# Substitutions in a minibinder against a transthyretin-related protein

The target is a transthyretin-related family domain protein from Aphelenchoididae.

Target sequence: MLKGLVFVSLIACAIAEDKYMSAIATRSTKVEGHLRCGVEPLANVHVRLFRTASEDLNEVISSGKTDDKGRFSAEGDTSRFEGDQSAIDPYLRIYHKCDEEETKSGYRRVELRYPREFVTLGRVPRRTFNIGILNMEVIYPNEKRQKVLEGVN

Starting minibinder, the first incumbent: DIFEEFEKIAEKYVEDLKKAIEEYAEEIEEEESEEKKEKFMEKLDEAFEKFDEDLNKLFDKYDITEEDFEQMKDKFHKILMQLLKKLAKEFQ

Backbone model:
Amino acid sequence: MLKGLVFVSLIACAIAEDKYMSAIATRSTKVEGHLRCGVEPLANVHVRLFRTASEDLNEVISSGKTDDKGRFSAEGDTSRFEGDQSAIDPYLRIYHKCDEEETKSGYRRVELRYPREFVTLGRVPRRTFNIGILNMEVIYPNEKRQKVLEGVN
Amino acid sequence: DIFEEFEKIAEKYVEDLKKAIEEYAEEIEEEESEEKKEKFMEKLDEAFEKFDEDLNKLFDKYDITEEDFEQMKDKFHKILMQLLKKLAKEFQ
Repeated sequence: MLKGLVFVSLIACAIAEDKYMSAIATRSTKVEGHLRCGVEPLANVHVRLFRTASEDLNEVISSGKTDDKGRFSAEGDTSRFEGDQSAIDPYLRIYHKCDEEETKSGYRRVELRYPREFVTLGRVPRRTFNIGILNMEVIYPNEKRQKVLEGVN
Repeated sequence: DIFEEFEKIAEKYVEDLKKAIEEYAEEIEEEESEEKKEKFMEKLDEAFEKFDEDLNKLFDKYDITEEDFEQMKDKFHKILMQLLKKLAKEFQ
């Protein structure tokens, strides 16, 4: 029978290596921008930043809304993901009602993929992708209708 | 040098691991219990939290490349293997 010290040592070191590999695998990214509806800032627009192209809400790494001047900033990381799911292929989704009545159900959904060079190693992004000013009156290619916006933070 | 700083914080973590391992192994020589196991896991978590905090400070200080991360993976593995070797020698 092995002594308890050897057994405990093997387990603790396996745990330590797992935790370290997860920590060093962590990626982060930050995106910011300014949304308008024509000449007016577009406030309270829901934005979500996804780790990858997926409809799964578990892939959301940041959620937020535009402020009263139409500005947003979304920053997230993959610290809660395990193994090879720590990589980021960033997709920003914008859910808005520009040129629609607030009582109309659902949202206009615009999706924007941005360059992976704005994905950094570690938990703190060292670069920010700035999308500039977007006028949401425009009907962008591949715009979709999101009927229900579940899991809003 | 980033690798010298990394090794210092990794060795500090490994020393905390060593202390926790030795303490728990001594405690379970008489009897295992869920309470002793939970205490041990808490100490492992505390040690890692300190290490993770130091890692984030290191990453903020240096402009780290993918190659740097790969070298850190290798160095960390070697440091852990050295701990296992030290603990194994204590059983002679």

Nothing here is measured in a lab: every structure and outcome is a computed prediction.

## A25V

Binder A25, in helix 1, rests against target L5. Would you estimate that A25V improves, impairs or maintains binding?

It likely maintains it, by prediction, so the incumbent stays. Valine keeps target L5 and reaches V8, while binder L80 loses target A16. There seems to be room for a larger side chain, but little reward.

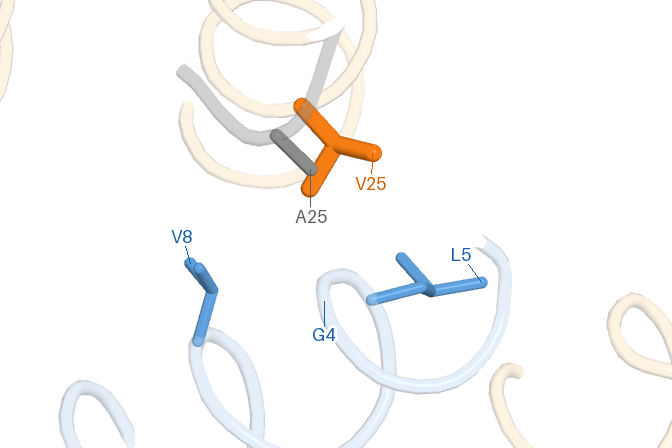
A25V beside target L5 and V8, with the old side chain gray, the new one orange and target residues blue. Only one of the repeated predictions is pictured each time, with dashes for its possible hydrogen bonds; the text goes by what most predictions agree on, which may be fewer bonds.

## D45L + K73R

Binder D45, in helix 2, forms a salt bridge with target K19, and K73, in helix 3, lies against target M21 and I24. Would D45L + K73R tighten or loosen the grip?

Loosen it greatly, the prediction says, and the pair is dropped. The binder cannot be placed reliably, so its new contacts are unknown. Removing a charge partner is a plausible cause, but the bulkier arginine could also contribute.

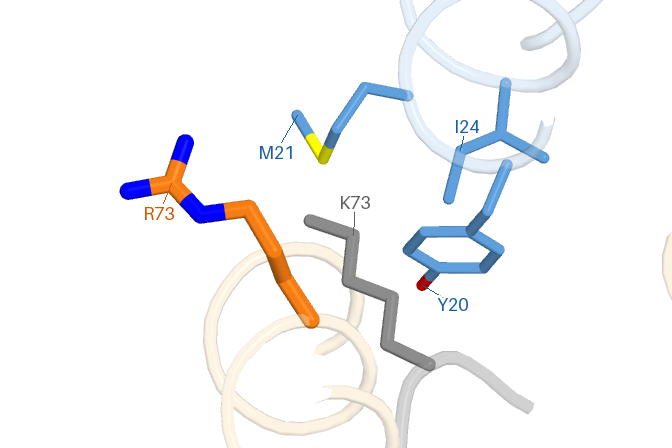
K73R with target Y20, M21 and I24.

## F76M

Binder F76, in helix 3, sits against target A16 and Y20. Is binding lost with F76M?

No, predicted binding rises sharply, and this design becomes the incumbent. Methionine only grazes target Y20, but the binder shifts: its loop gains a salt bridge from D63 to target R127 and a hydrogen bond from the I64 backbone to target R126, while helix 3 gives up some contacts. The rigid ring may have obstructed a better overall fit.

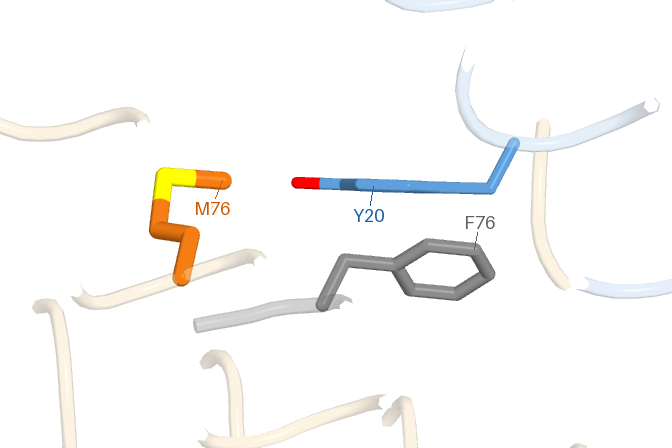
F76M near target Y20, with the old binder laid onto the new pose.

## L87A + Q92E

Binder L87, in helix 3, touches target C13, and the terminal Q92 touches target V6. With L87A + Q92E, would you call the result a stronger or weaker binder?

Neither; it is predicted to be comparable, and the incumbent stands. Alanine has no lasting contact and glutamate only brushes target V6, suggesting that these positions contribute little.

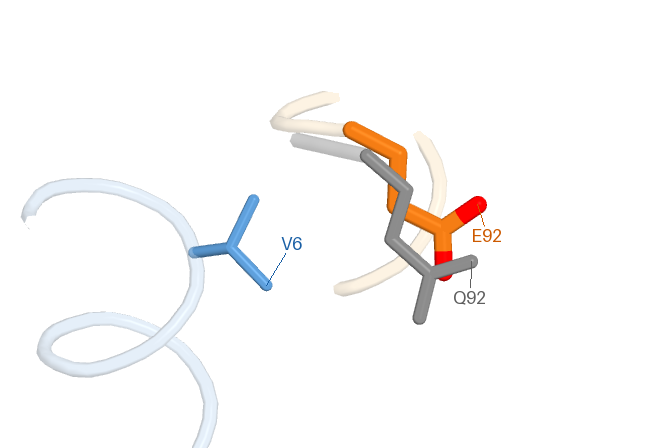
Q92E beside target V6.

## F59K + F69L

Binder F59, in helix 2, and F69, in helix 3, both meet target L121, and F69 also meets target I24. Should F59K + F69L improve, impair or maintain binding?

It is predicted to impair it, and is set aside. The new residues keep the same partners, but contacts disappear elsewhere, including the bridge from binder D63 to target R127. Aromatic rings probably cover this nonpolar patch better, though neither substitution can be blamed alone.

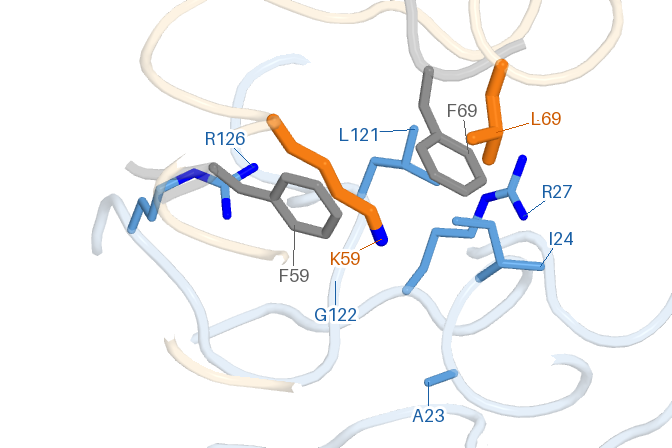
F59K + F69L around target I24 and L121.

## D52G

Binder D52, in helix 2, pairs its charge with target R123. Does D52G tighten or loosen the hold on the target?

It loosens the modelled hold severely, so D52 stays. Glycine makes no stable contact, and binder D63 again loses target R127. The missing bridge to R123 probably matters, and glycine may also destabilize the helix.

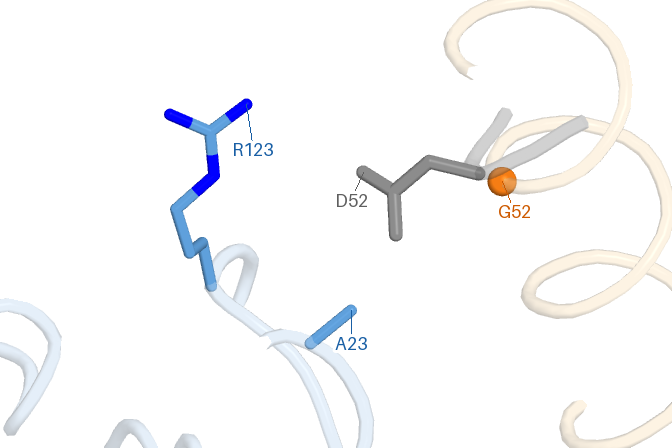
D52G near target A23 and R123.

## K50V + I64L

Binder K50, in helix 2, has no regular target partner, while I64, in the loop, hydrogen-bonds through its backbone to target R126. Is binding lost with K50V + I64L?

No, the prediction shows a gain, and both join the incumbent. Leucine keeps the bond and adds packing against target L121, while binder F59 gains target G122. Better loop packing is a reasonable explanation, although V50, still without a partner, could help indirectly.

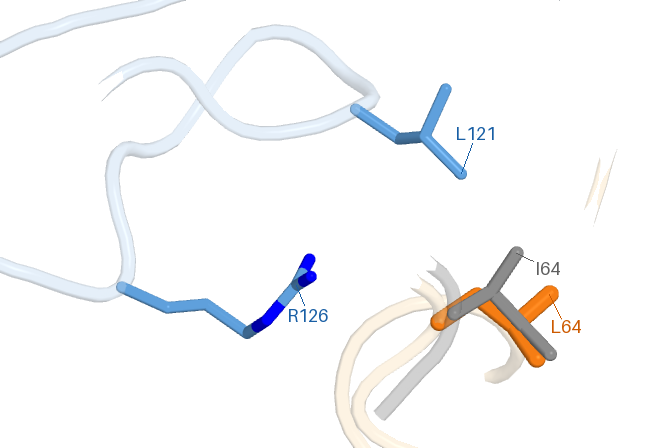
I64L with target L121 and R126.

## F6V + L64F

Binder F6, in helix 1, leans on target Y20, and L64 engages target L121 and R126. Would F6V + L64F make a stronger or weaker binder?

Neither, as computed, and the incumbent remains. Valine nearly loses target Y20, while F64 keeps its partners and adds a hydrogen bond between its backbone and that of target L121. A loss and a gain may cancel, or both may be minor.

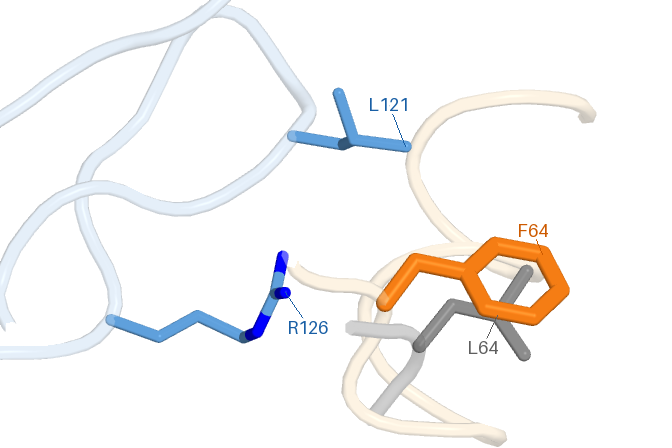
L64F with target L121 and R126.

## F59Y + L64M

Binder F59 covers target L121 and G122, and L64 also lies against L121. Do you expect F59Y + L64M to improve, impair or maintain binding?

Predicted binding improves, and both are carried forward. Each keeps its partners; binder N56 gains target G122, while D60 loses a salt bridge to target R126. The pair may fit this target loop more snugly, but the contacts give no clear explanation.

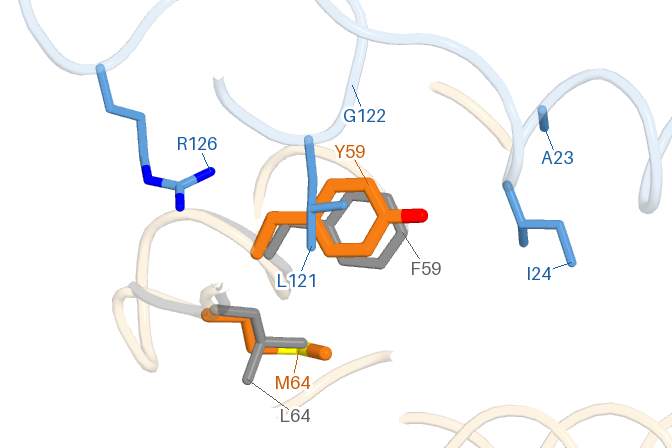
F59Y + L64M beside target L121, G122 and R126.

## M41I + H77V

Binder M41, in helix 2, contacts target I15. Binder H77, in helix 3, hydrogen-bonds to target E17 and touches Y20. Would M41I + H77V tighten or loosen the grip?

Loosen it, by prediction, so neither is kept. Isoleucine scarcely reaches target I15, and valine, with no polar group to offer target E17, meets M21 instead. Lost reach, the lost hydrogen bond or both could be responsible.

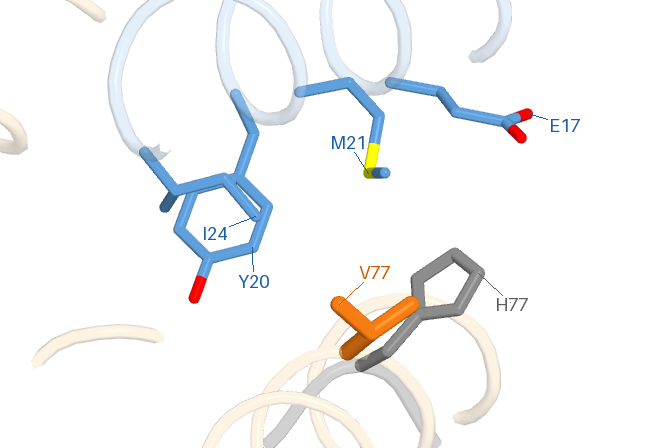
H77V among target E17, Y20 and M21.

## F48T

Binder F48, in helix 2, spans target K19 and A23. Is binding lost with F48T?

Yes, predicted binding declines, and F48 stays. Threonine only skims target K19. Binder F51 and L55 pick up target A23, but H77 loses its bond to target E17. A large nonpolar side chain here probably helps seat the helices.

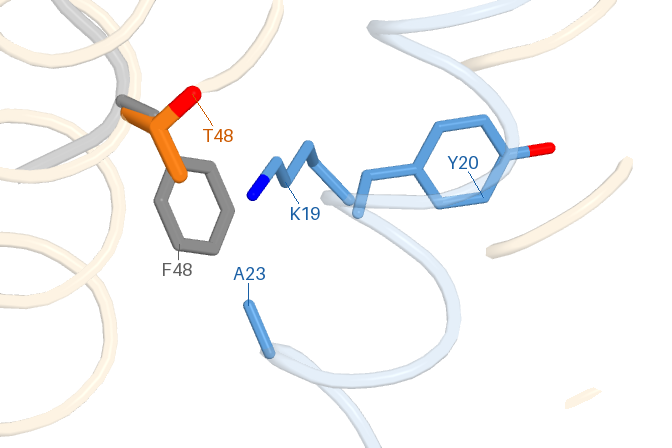
F48T near target K19, Y20 and A23.

## F48D + N56Q

Along helix 2, binder F48 covers target K19 and A23, while N56 touches target G122 and hydrogen-bonds to the R123 backbone. Would you call the F48D + N56Q design stronger or weaker?

Much weaker, in the prediction, and it is discarded. Glutamine adds packing and a hydrogen bond with target V124, and aspartate still touches K19, yet binder M41 and L44 lose target I15 and A12. Given F48T, losing the ring is the likelier cause, though N56Q is not tested alone.

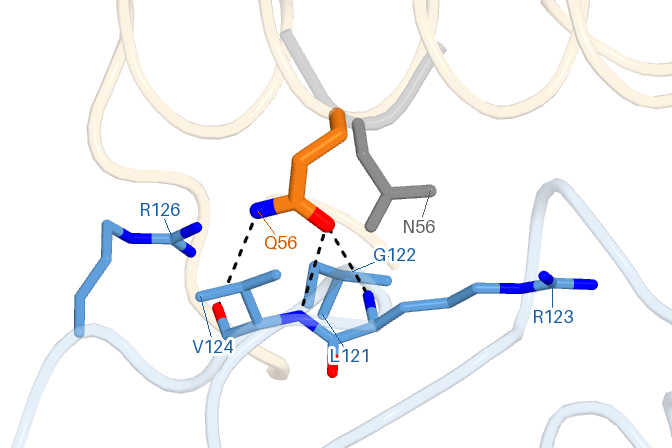
N56Q with target G122, R123 and V124.

## D60Q + D63E

Binder D60, in helix 2, touches target R126, and D63 forms salt bridges with target R126 and R127. Will D60Q + D63E improve, impair or maintain binding?

It is expected to maintain it, leaving the incumbent unchanged. Glutamine still meets target R126, whereas glutamate loses both bridges and only grazes that arginine. These bridges may be worth little, perhaps because water competes for the charges.

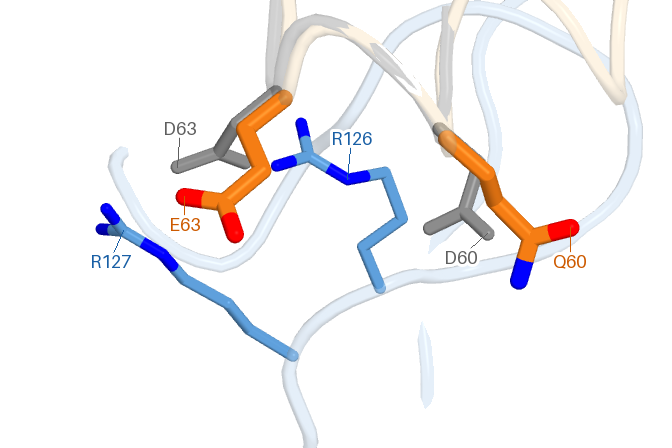
D60Q + D63E beside target R126 and R127.

## Y59F + M64I

Binder Y59 lies against target L121 and G122, and M64 engages target L121 and R126. Would Y59F + M64I, restoring both starting residues, tighten or loosen the grip?

The computed grip loosens, so the incumbent holds. Both still touch target L121, and the bond to R126 survives, but binder positions 56 and 59 lose target G122. This supports the idea that close packing along the target loop matters.

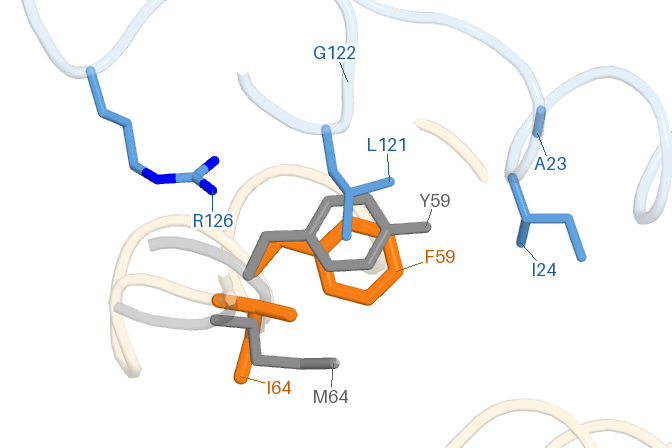
Y59F + M64I around target L121, G122 and R126.

## D60A + L80H

Binder D60 rests on target R126, and L80, in helix 3, on target Y20. Is binding lost with D60A + L80H?

No, it is predicted to increase, making this the incumbent. Alanine hardly reaches target R126, and histidine keeps Y20. Binder H77 gains packing against target E17 and a backbone hydrogen bond to Y20, while binder N56 reaches target V124. Histidine may suit these partly polar surroundings better than leucine, but the credit cannot be divided.

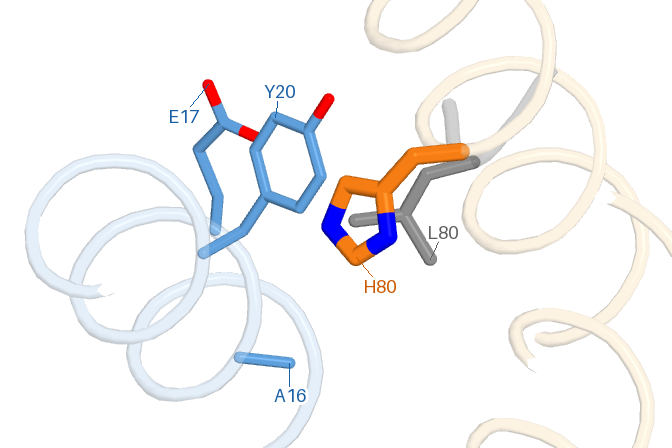
L80H near target A16, E17 and Y20.

## Y13W + L17I

In helix 1, binder Y13 contacts target A16, which binder L17 only brushes. Does Y13W + L17I give a stronger or weaker binder?

Neither; predicted binding is comparable, and the pair is not adopted. Tryptophan spreads across target A16, K19 and Y20, while isoleucine lightly touches A12 and A16. Broader contact brings no computed benefit, and it is unclear why.

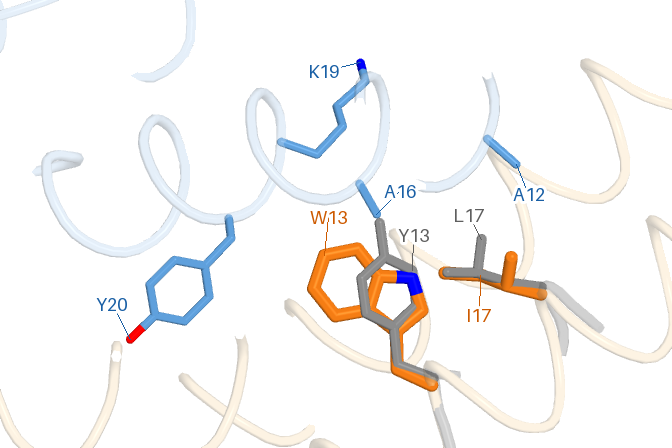
Y13W + L17I with target A12, A16, K19 and Y20.

## M64I + F69Q

Binder M64 engages target L121 and R126, and F69 spans target I24 and L121. What is your estimate for M64I + F69Q: improved, impaired or maintained binding?

Badly impaired, the prediction says, so the incumbent is retained. Isoleucine loses the bond to target R126 and almost leaves L121. Glutamine keeps L121 and hydrogen-bonds to the target I24 backbone, while helix 1 contacts rearrange. The new polar bond apparently cannot replace what the pair gives up.

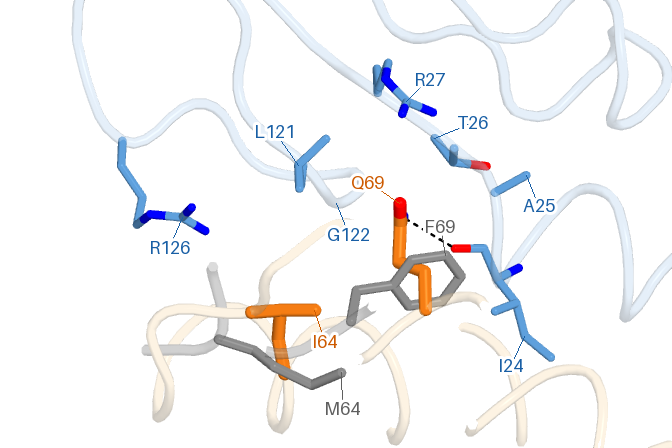
M64I + F69Q among target I24, L121 and R126.

## The resulting design and what the target favors

The best design carries K50V + F59Y + D60A + I64M + F76M + L80H. Its interface is modelled with confidence, and it is predicted to bind far better than the start.

Final sequence: DIFEEFEKIAEKYVEDLKKAIEEYAEEIEEEESEEKKEKFMEKLDEAFEVFDEDLNKLYAKYDMTEEDFEQMKDKMHKIHMQLLKKLAKEFQ

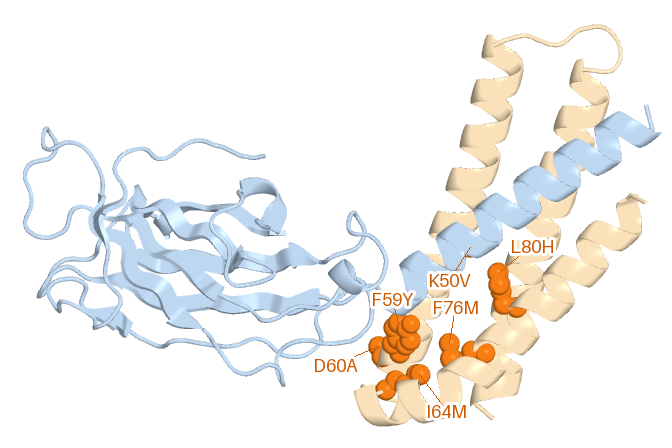
The final complex, with the target pale blue, the binder pale orange and side chains that differ from the start as orange spheres.

The predictions favor a binder that holds both the target's helical stretch from L5 to I24 and its loop from L121 to R127. Along the helix, they favor a mostly nonpolar binder face that includes a large ring at 48, with M41 and the hydrogen-bonding H77 retained. Flexible methionine is strongly preferred over phenylalanine at 76, and histidine at 80 does well together with alanine at 60.

Toward the target loop, they favor an acidic binder residue at 52 facing target R123, and binder Y59, M64 and F69 gathered around target L121. They disfavor glycine at 52, small polar or charged residues at 48, and the combinations that remove the ring at 69 or the charge at 45. Extra contacts from helix 1 bring no predicted gain in these designs.